The target is an endonuclease domain-containing protein from Sphingomonadales, and the sequence shown may be just one domain of it. The site combines the face of a helix with a neighbouring strand and loops.

Target sequence: MAEIAKFAHEMRRNPTEPEVRLWRALSNRQLGGHKFRRQTEIGPFIVDFFCPQKALAVEVDGETHDIEHDLRRDTALGYFGVKVLHFANPDVTGNRDGVLTAILGVLHETPDRWERPHPNPSPEGEGLKAEN

Starting minibinder: NKSEKEKTFEEIKEEIDEILNKYKGDEDGKENKKEIAKELLKLFVKYGLITESEVKDLYDFLVNEDVKIMVKFMISLAYHKLRNQ

All structures and changes in binding described here come from computation, and none has been checked by measurement.

The binder presents its third and fourth helices to the site. Its Phe61, Phe73, Leu58 and Leu77 cover a largely nonpolar patch formed by target Pro44, Phe45, Ala76, Tyr79 and Phe80. Each mutant is built on, and compared with, the best design so far, called the incumbent. Substitutions always refer to the binder.

The first mutant is H80S. Binder His80, in helix 4, lies against target Phe80 and hydrogen bonds to its backbone. The variant's predicted grip on the target is looser than before. Serine still touches Phe80, but the hydrogen bond disappears and the binder shifts, probably because serine is too short to reach the backbone.

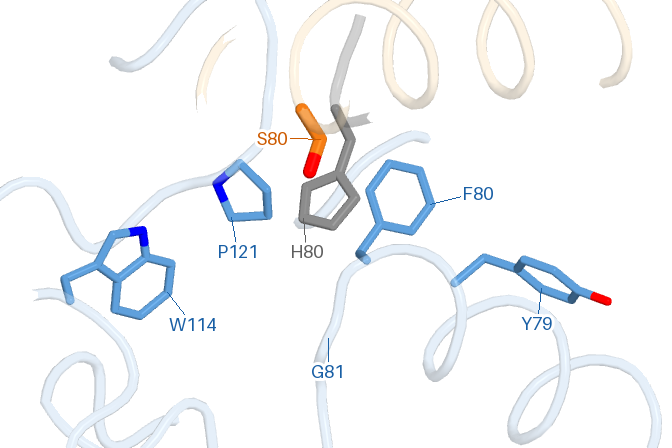
H80S near target Tyr79, Phe80 and Gly81, with the old side chain gray, the new one orange and target residues blue. Dashes in these pictures mark polar contacts in a single prediction; a bond that most other predictions lack is treated as absent in the text.

D57F+N64E alters helix 3, where Asp57 grazes target Tyr79 and Asn64 rests against target Arg72. Modelled recognition of the target is about the same, so the incumbent stays. Phe57 lies on target Thr75 and Tyr79, while Glu64 only brushes Arg72, forming no salt bridge. The binder moves, its Phe61 leaving target Arg72 and its Ile69 leaving target Pro44. Gains and losses may cancel.

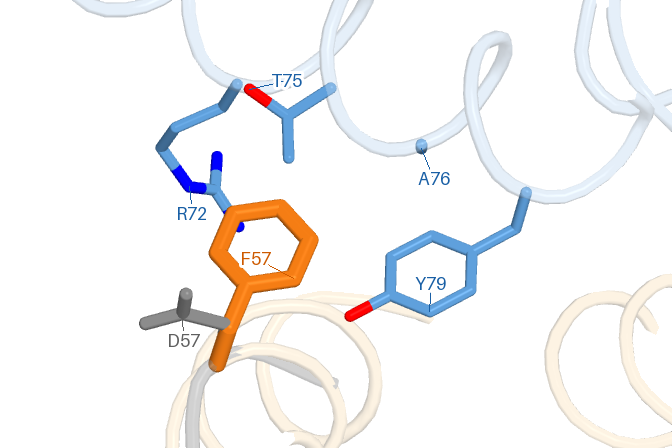
D57F beside target Thr75 and Tyr79, with the old binder overlaid on the new pose.

I75L replaces a helix 4 residue that has no steady contact with the target. With I75L in place, predicted binding stays level, and the substitution is not kept. Leucine makes no steady contact either, although binder Tyr79 gains one with target Pro121. Exchanging similar side chains at the margin appears to matter little.

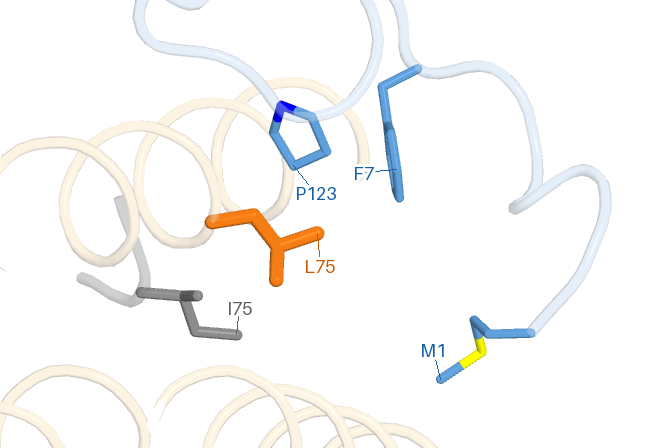
I75L with target Met1, Phe7 and Pro123.

S76K changes a helix 4 serine that sits against target Phe80. Interaction with the target is expected to be strongly disfavoured. No reliable bound arrangement emerges, so new contacts cannot be assigned. A long, charged side chain plausibly fits poorly in the space a serine occupies beside an aromatic ring.

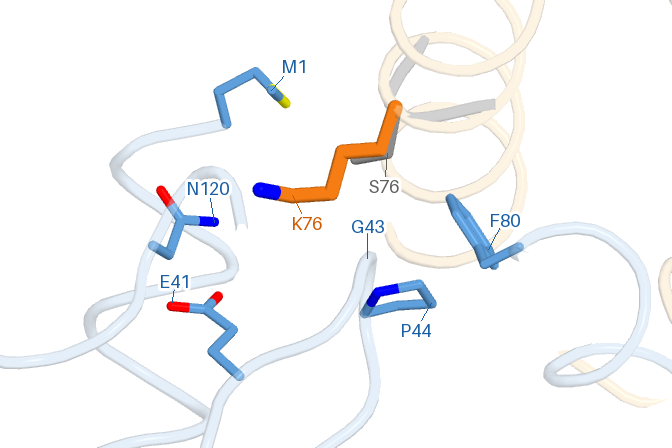
S76K laid onto the earlier design's pose, near target Gly43, Pro44 and Phe80.

K72L acts on the helix 4 lysine that forms a salt bridge with target Glu41 and lies along target Gly43 and Pro44. The computed grip is weaker than the incumbent's. The binder shifts, and leucine meets target Ile4, Phe7 and Pro44. These nonpolar contacts apparently do not repay the loss of the charge pair.

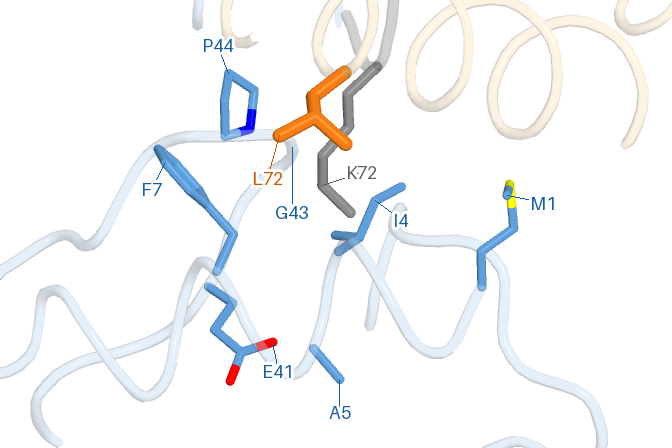
K72L among target Ile4, Phe7, Glu41 and Pro44.

K2E reverses a charge at the start of helix 1, where Lys2 has no steady target contact. Recognition is predicted to be better, and this mutant becomes the incumbent. Glu2 makes no steady contact either, but binder Lys72, Ser76 and His80 gain contacts with target Ala8, Ser122 and Pro121, respectively. Glutamate generally suits the amino end of a helix, and the change in net charge may help, but the contacts do not reveal how the effect arises.

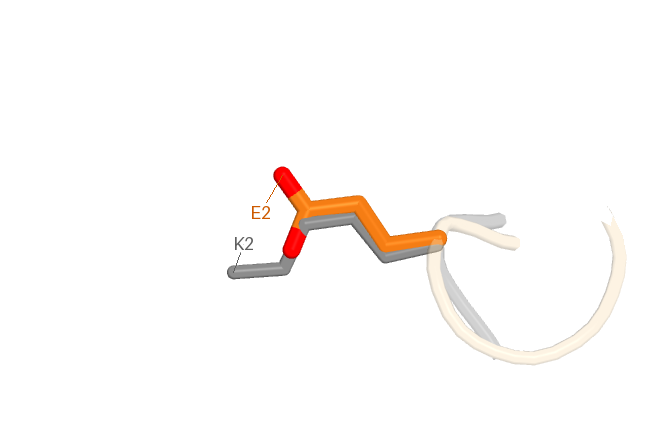
K2E with the old binder overlaid on the new pose and no target residue close enough to draw.

F61E replaces the helix 3 ring that nestles among target Phe45, Arg72 and Ala76. With F61E in place, predicted binding falls sharply. The complex can no longer be modelled with confidence. Although an arginine is nearby, this patch probably needs a nonpolar cover, and burying a carboxylate is costly.

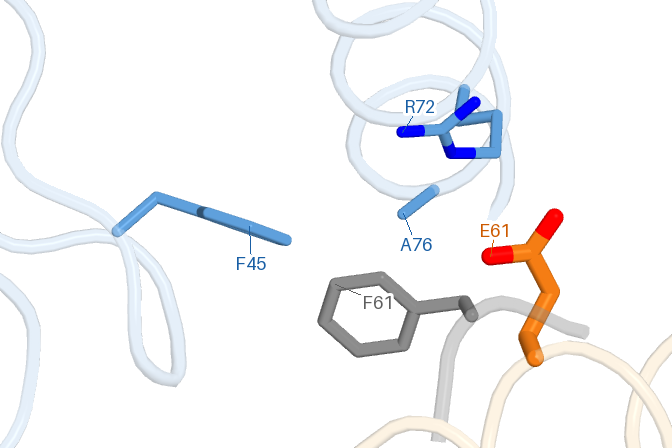
F61E beside target Phe45, Arg72 and Ala76.

N64K changes the helix 3 asparagine resting on target Arg72. Under this variant, the modelled interaction is heavily disfavoured. Lysine still touches Arg72 but brings a like charge close to it. Binder Phe61 loses its contact with that arginine, while binder Ile75 gains one with target Pro123. Repulsion is the likely cause.

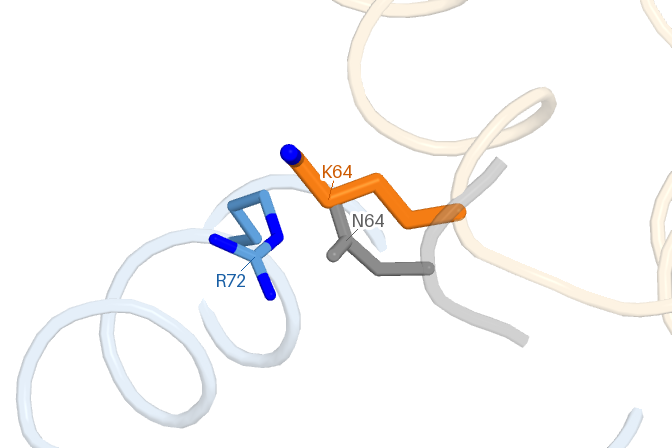
N64K next to target Arg72.

S76W+Y79M alters helix 4. In the incumbent, Ser76 touches target Phe80 and Ser122, and binder Tyr79 lies against target Pro121 and Pro123. The predicted grip is far looser. Trp76 meets target Gly43 and Phe80, whereas Met79 finds no steady partner. The binder shifts, and its Phe9 and His80 lose target Pro123 and Pro121. Crowding at 76 would agree with S76K, but losing a ring that suits prolines could matter as much.

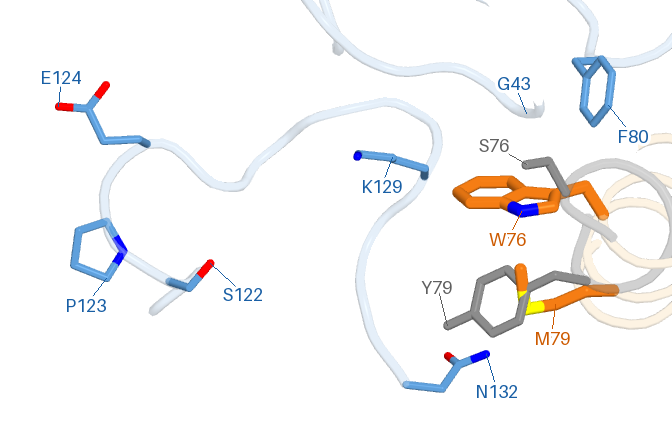
S76W+Y79M near target Gly43, Phe80, Ser122 and Pro123.

V71L+Y79W also lies in helix 4, where Val71 touches target Ala5 and binder Tyr79 meets the same prolines. Computed recognition is intact but no better, and the incumbent stays. Leu71 keeps Ala5, and Trp79 rests on target Ser122 and Pro123. Binder Ile75 gains target Ala2, while binder Ser76 and His80 lose target Ser122 and Pro121. Another aromatic ring seems acceptable at 79, at least in this pairing.

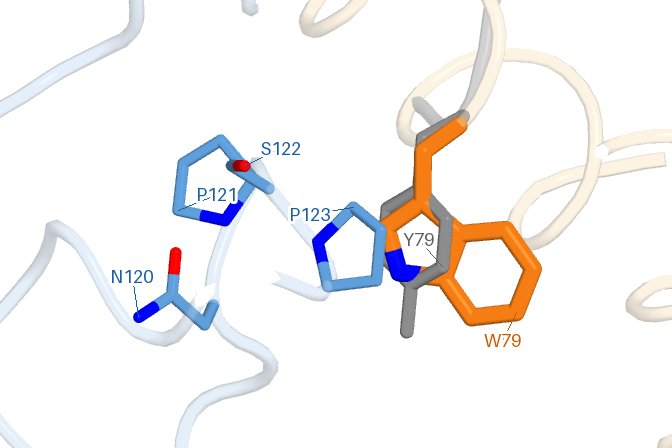
Y79W beside target Pro121, Ser122 and Pro123.

F61R+I75S replaces the ring lying on target Phe45, Arg72 and Ala76, along with an isoleucine that skims target Ala2. With both in place, expected binding drops steeply. Arg61 touches target Thr75 and Ala76 and hydrogen bonds to the backbone of Arg72, but it sits near that residue's positive charge and leaves Phe45. Ser75 has no steady contact. The binder moves, gaining contacts with target Tyr79 and losing others with target Pro44, Ser122 and Pro123. The substitutions are not separated, though F61E also suggests that charge is unwelcome at 61.

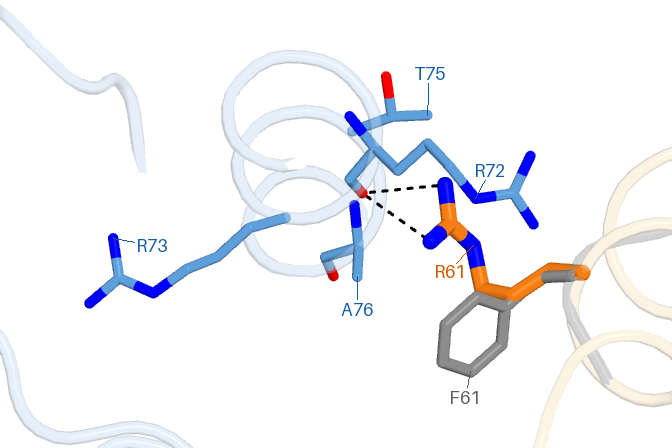
F61R near target Arg72, Thr75 and Ala76, with the old binder overlaid on the new pose.

R83M changes an arginine near the end of helix 4 that leans on target His118. Interaction is predicted to be disfavoured. Methionine has no steady contact, and binder Lys72 and Ser76 lose target Ala8 and Ser122. The long, polar arginine may help hold the target's loop against the binder.

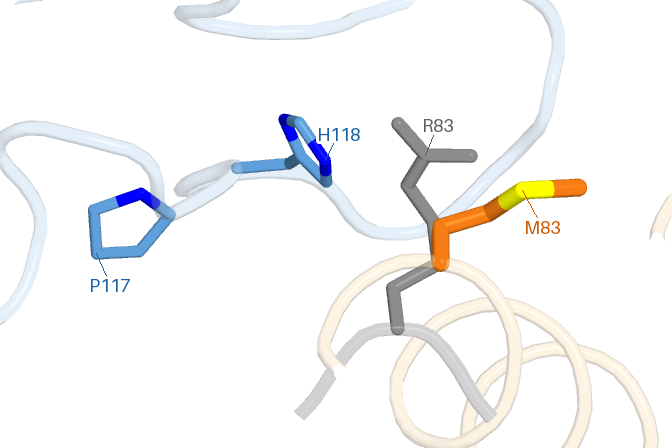
R83M near target Pro117 and His118.

D57Y+R83L changes Asp57, at the edge of target Tyr79, together with that same arginine on target His118. The modelled grip is much weaker. Tyr57 still only grazes Tyr79, and Leu83 makes no steady contact. The binder shifts, repeating the losses of R83M and also parting its Phe9 from target Pro123. Removing the arginine probably contributes, although the tyrosine's share is unknown.

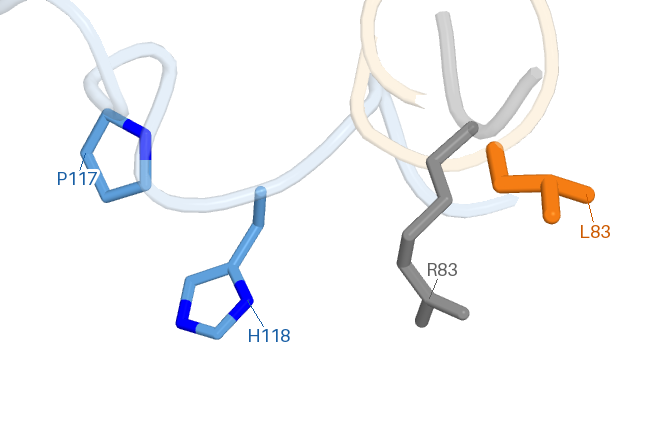
R83L near target Pro117 and His118.

D57H changes only the aspartate that brushes target Tyr79. Predicted recognition is poorer. Histidine touches Tyr79 just as lightly, so the contacts do not explain the decline. Losing the negative charge is one possibility.

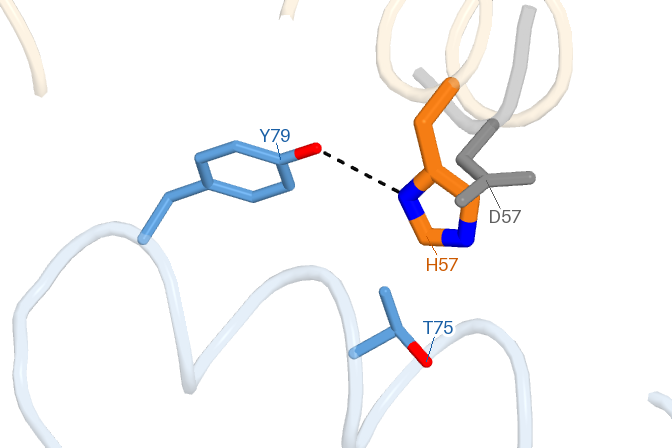
D57H beside target Thr75 and Tyr79.

D57E+N84Q lengthens Asp57, beside target Tyr79, and Asn84, which hydrogen bonds to target His118 from the end of helix 4. With the pair in place, predicted binding rises, and both substitutions join K2E in the incumbent. Glu57 lies against target Thr75 and Tyr79 and hydrogen bonds to the tyrosine. Gln84 has no steady contact, and binder Lys72 gains target Ala5. Extra reach with the charge preserved is an attractive explanation for the gain at 57, but neither substitution is tested alone.

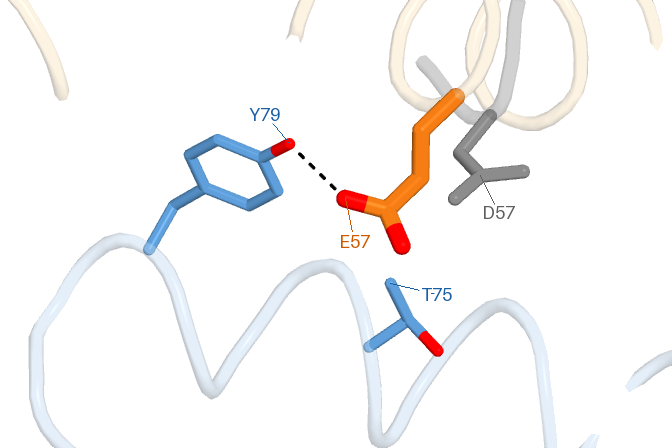
D57E beside target Thr75 and Tyr79.

L58F+K72R alters both contact helices. Leu58 rests on target Tyr79. Binder Lys72 now touches target Ala5, Ala8, Gly43 and Pro44, pairs with Glu41 and hydrogen bonds to Ser122. Interaction is expected to be strongly disfavoured, and the incumbent stays. The modelling yields no dependable complex. Both replacements are bulkier, and either could crowd a close fit despite preserving the general chemistry.

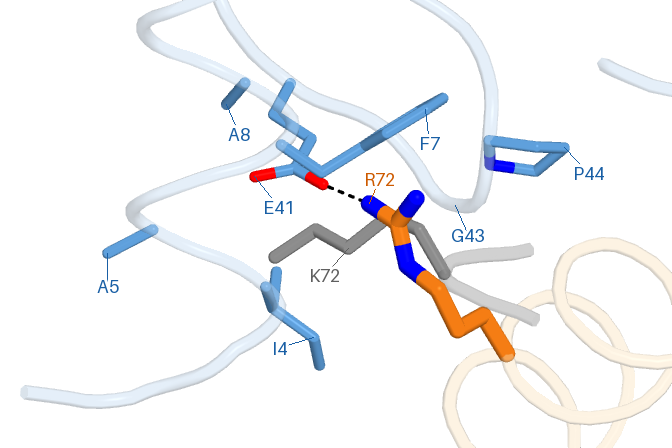
K72R among target Ala5, Ala8, Glu41, Gly43 and Pro44.

The best design is therefore K2E+D57E+N84Q. Its interface is modelled with confidence, and it is predicted to bind far better than the starting design.

Final sequence: NESEKEKTFEEIKEEIDEILNKYKGDEDGKENKKEIAKELLKLFVKYGLITESEVKELYDFLVNEDVKIMVKFMISLAYHKLRQQ

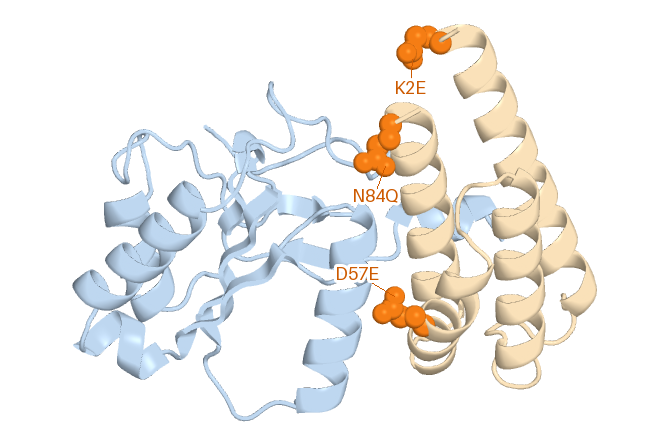
The final complex, with the target pale blue, the binder pale orange and side chains that differ from the start as orange spheres.

For this target, the predictions favour a nonpolar centre bordered by well-placed polar groups. Binder Phe61 covers target Phe45 and Ala76, while binder Leu58, Phe73 and Leu77 complete the cover over target Tyr79 and Phe80, although 73 and 77 are never varied. Around them, the preferred binder residues are lysine at 72 for target Glu41, histidine at 80 for the backbone of target Phe80, and arginine at 83 for target His118. A small residue at 76 and an aromatic ring at 79, facing the target's proline-rich loop, also appear suitable. Glutamate is favoured at 2, away from the interface, and at 57 in company with Gln84. The predictions argue against charge at 61, positive charge at 64 beside target Arg72, bulk at 76, nonpolar replacements at 72 or 83, and enlarging 58 and 72 together.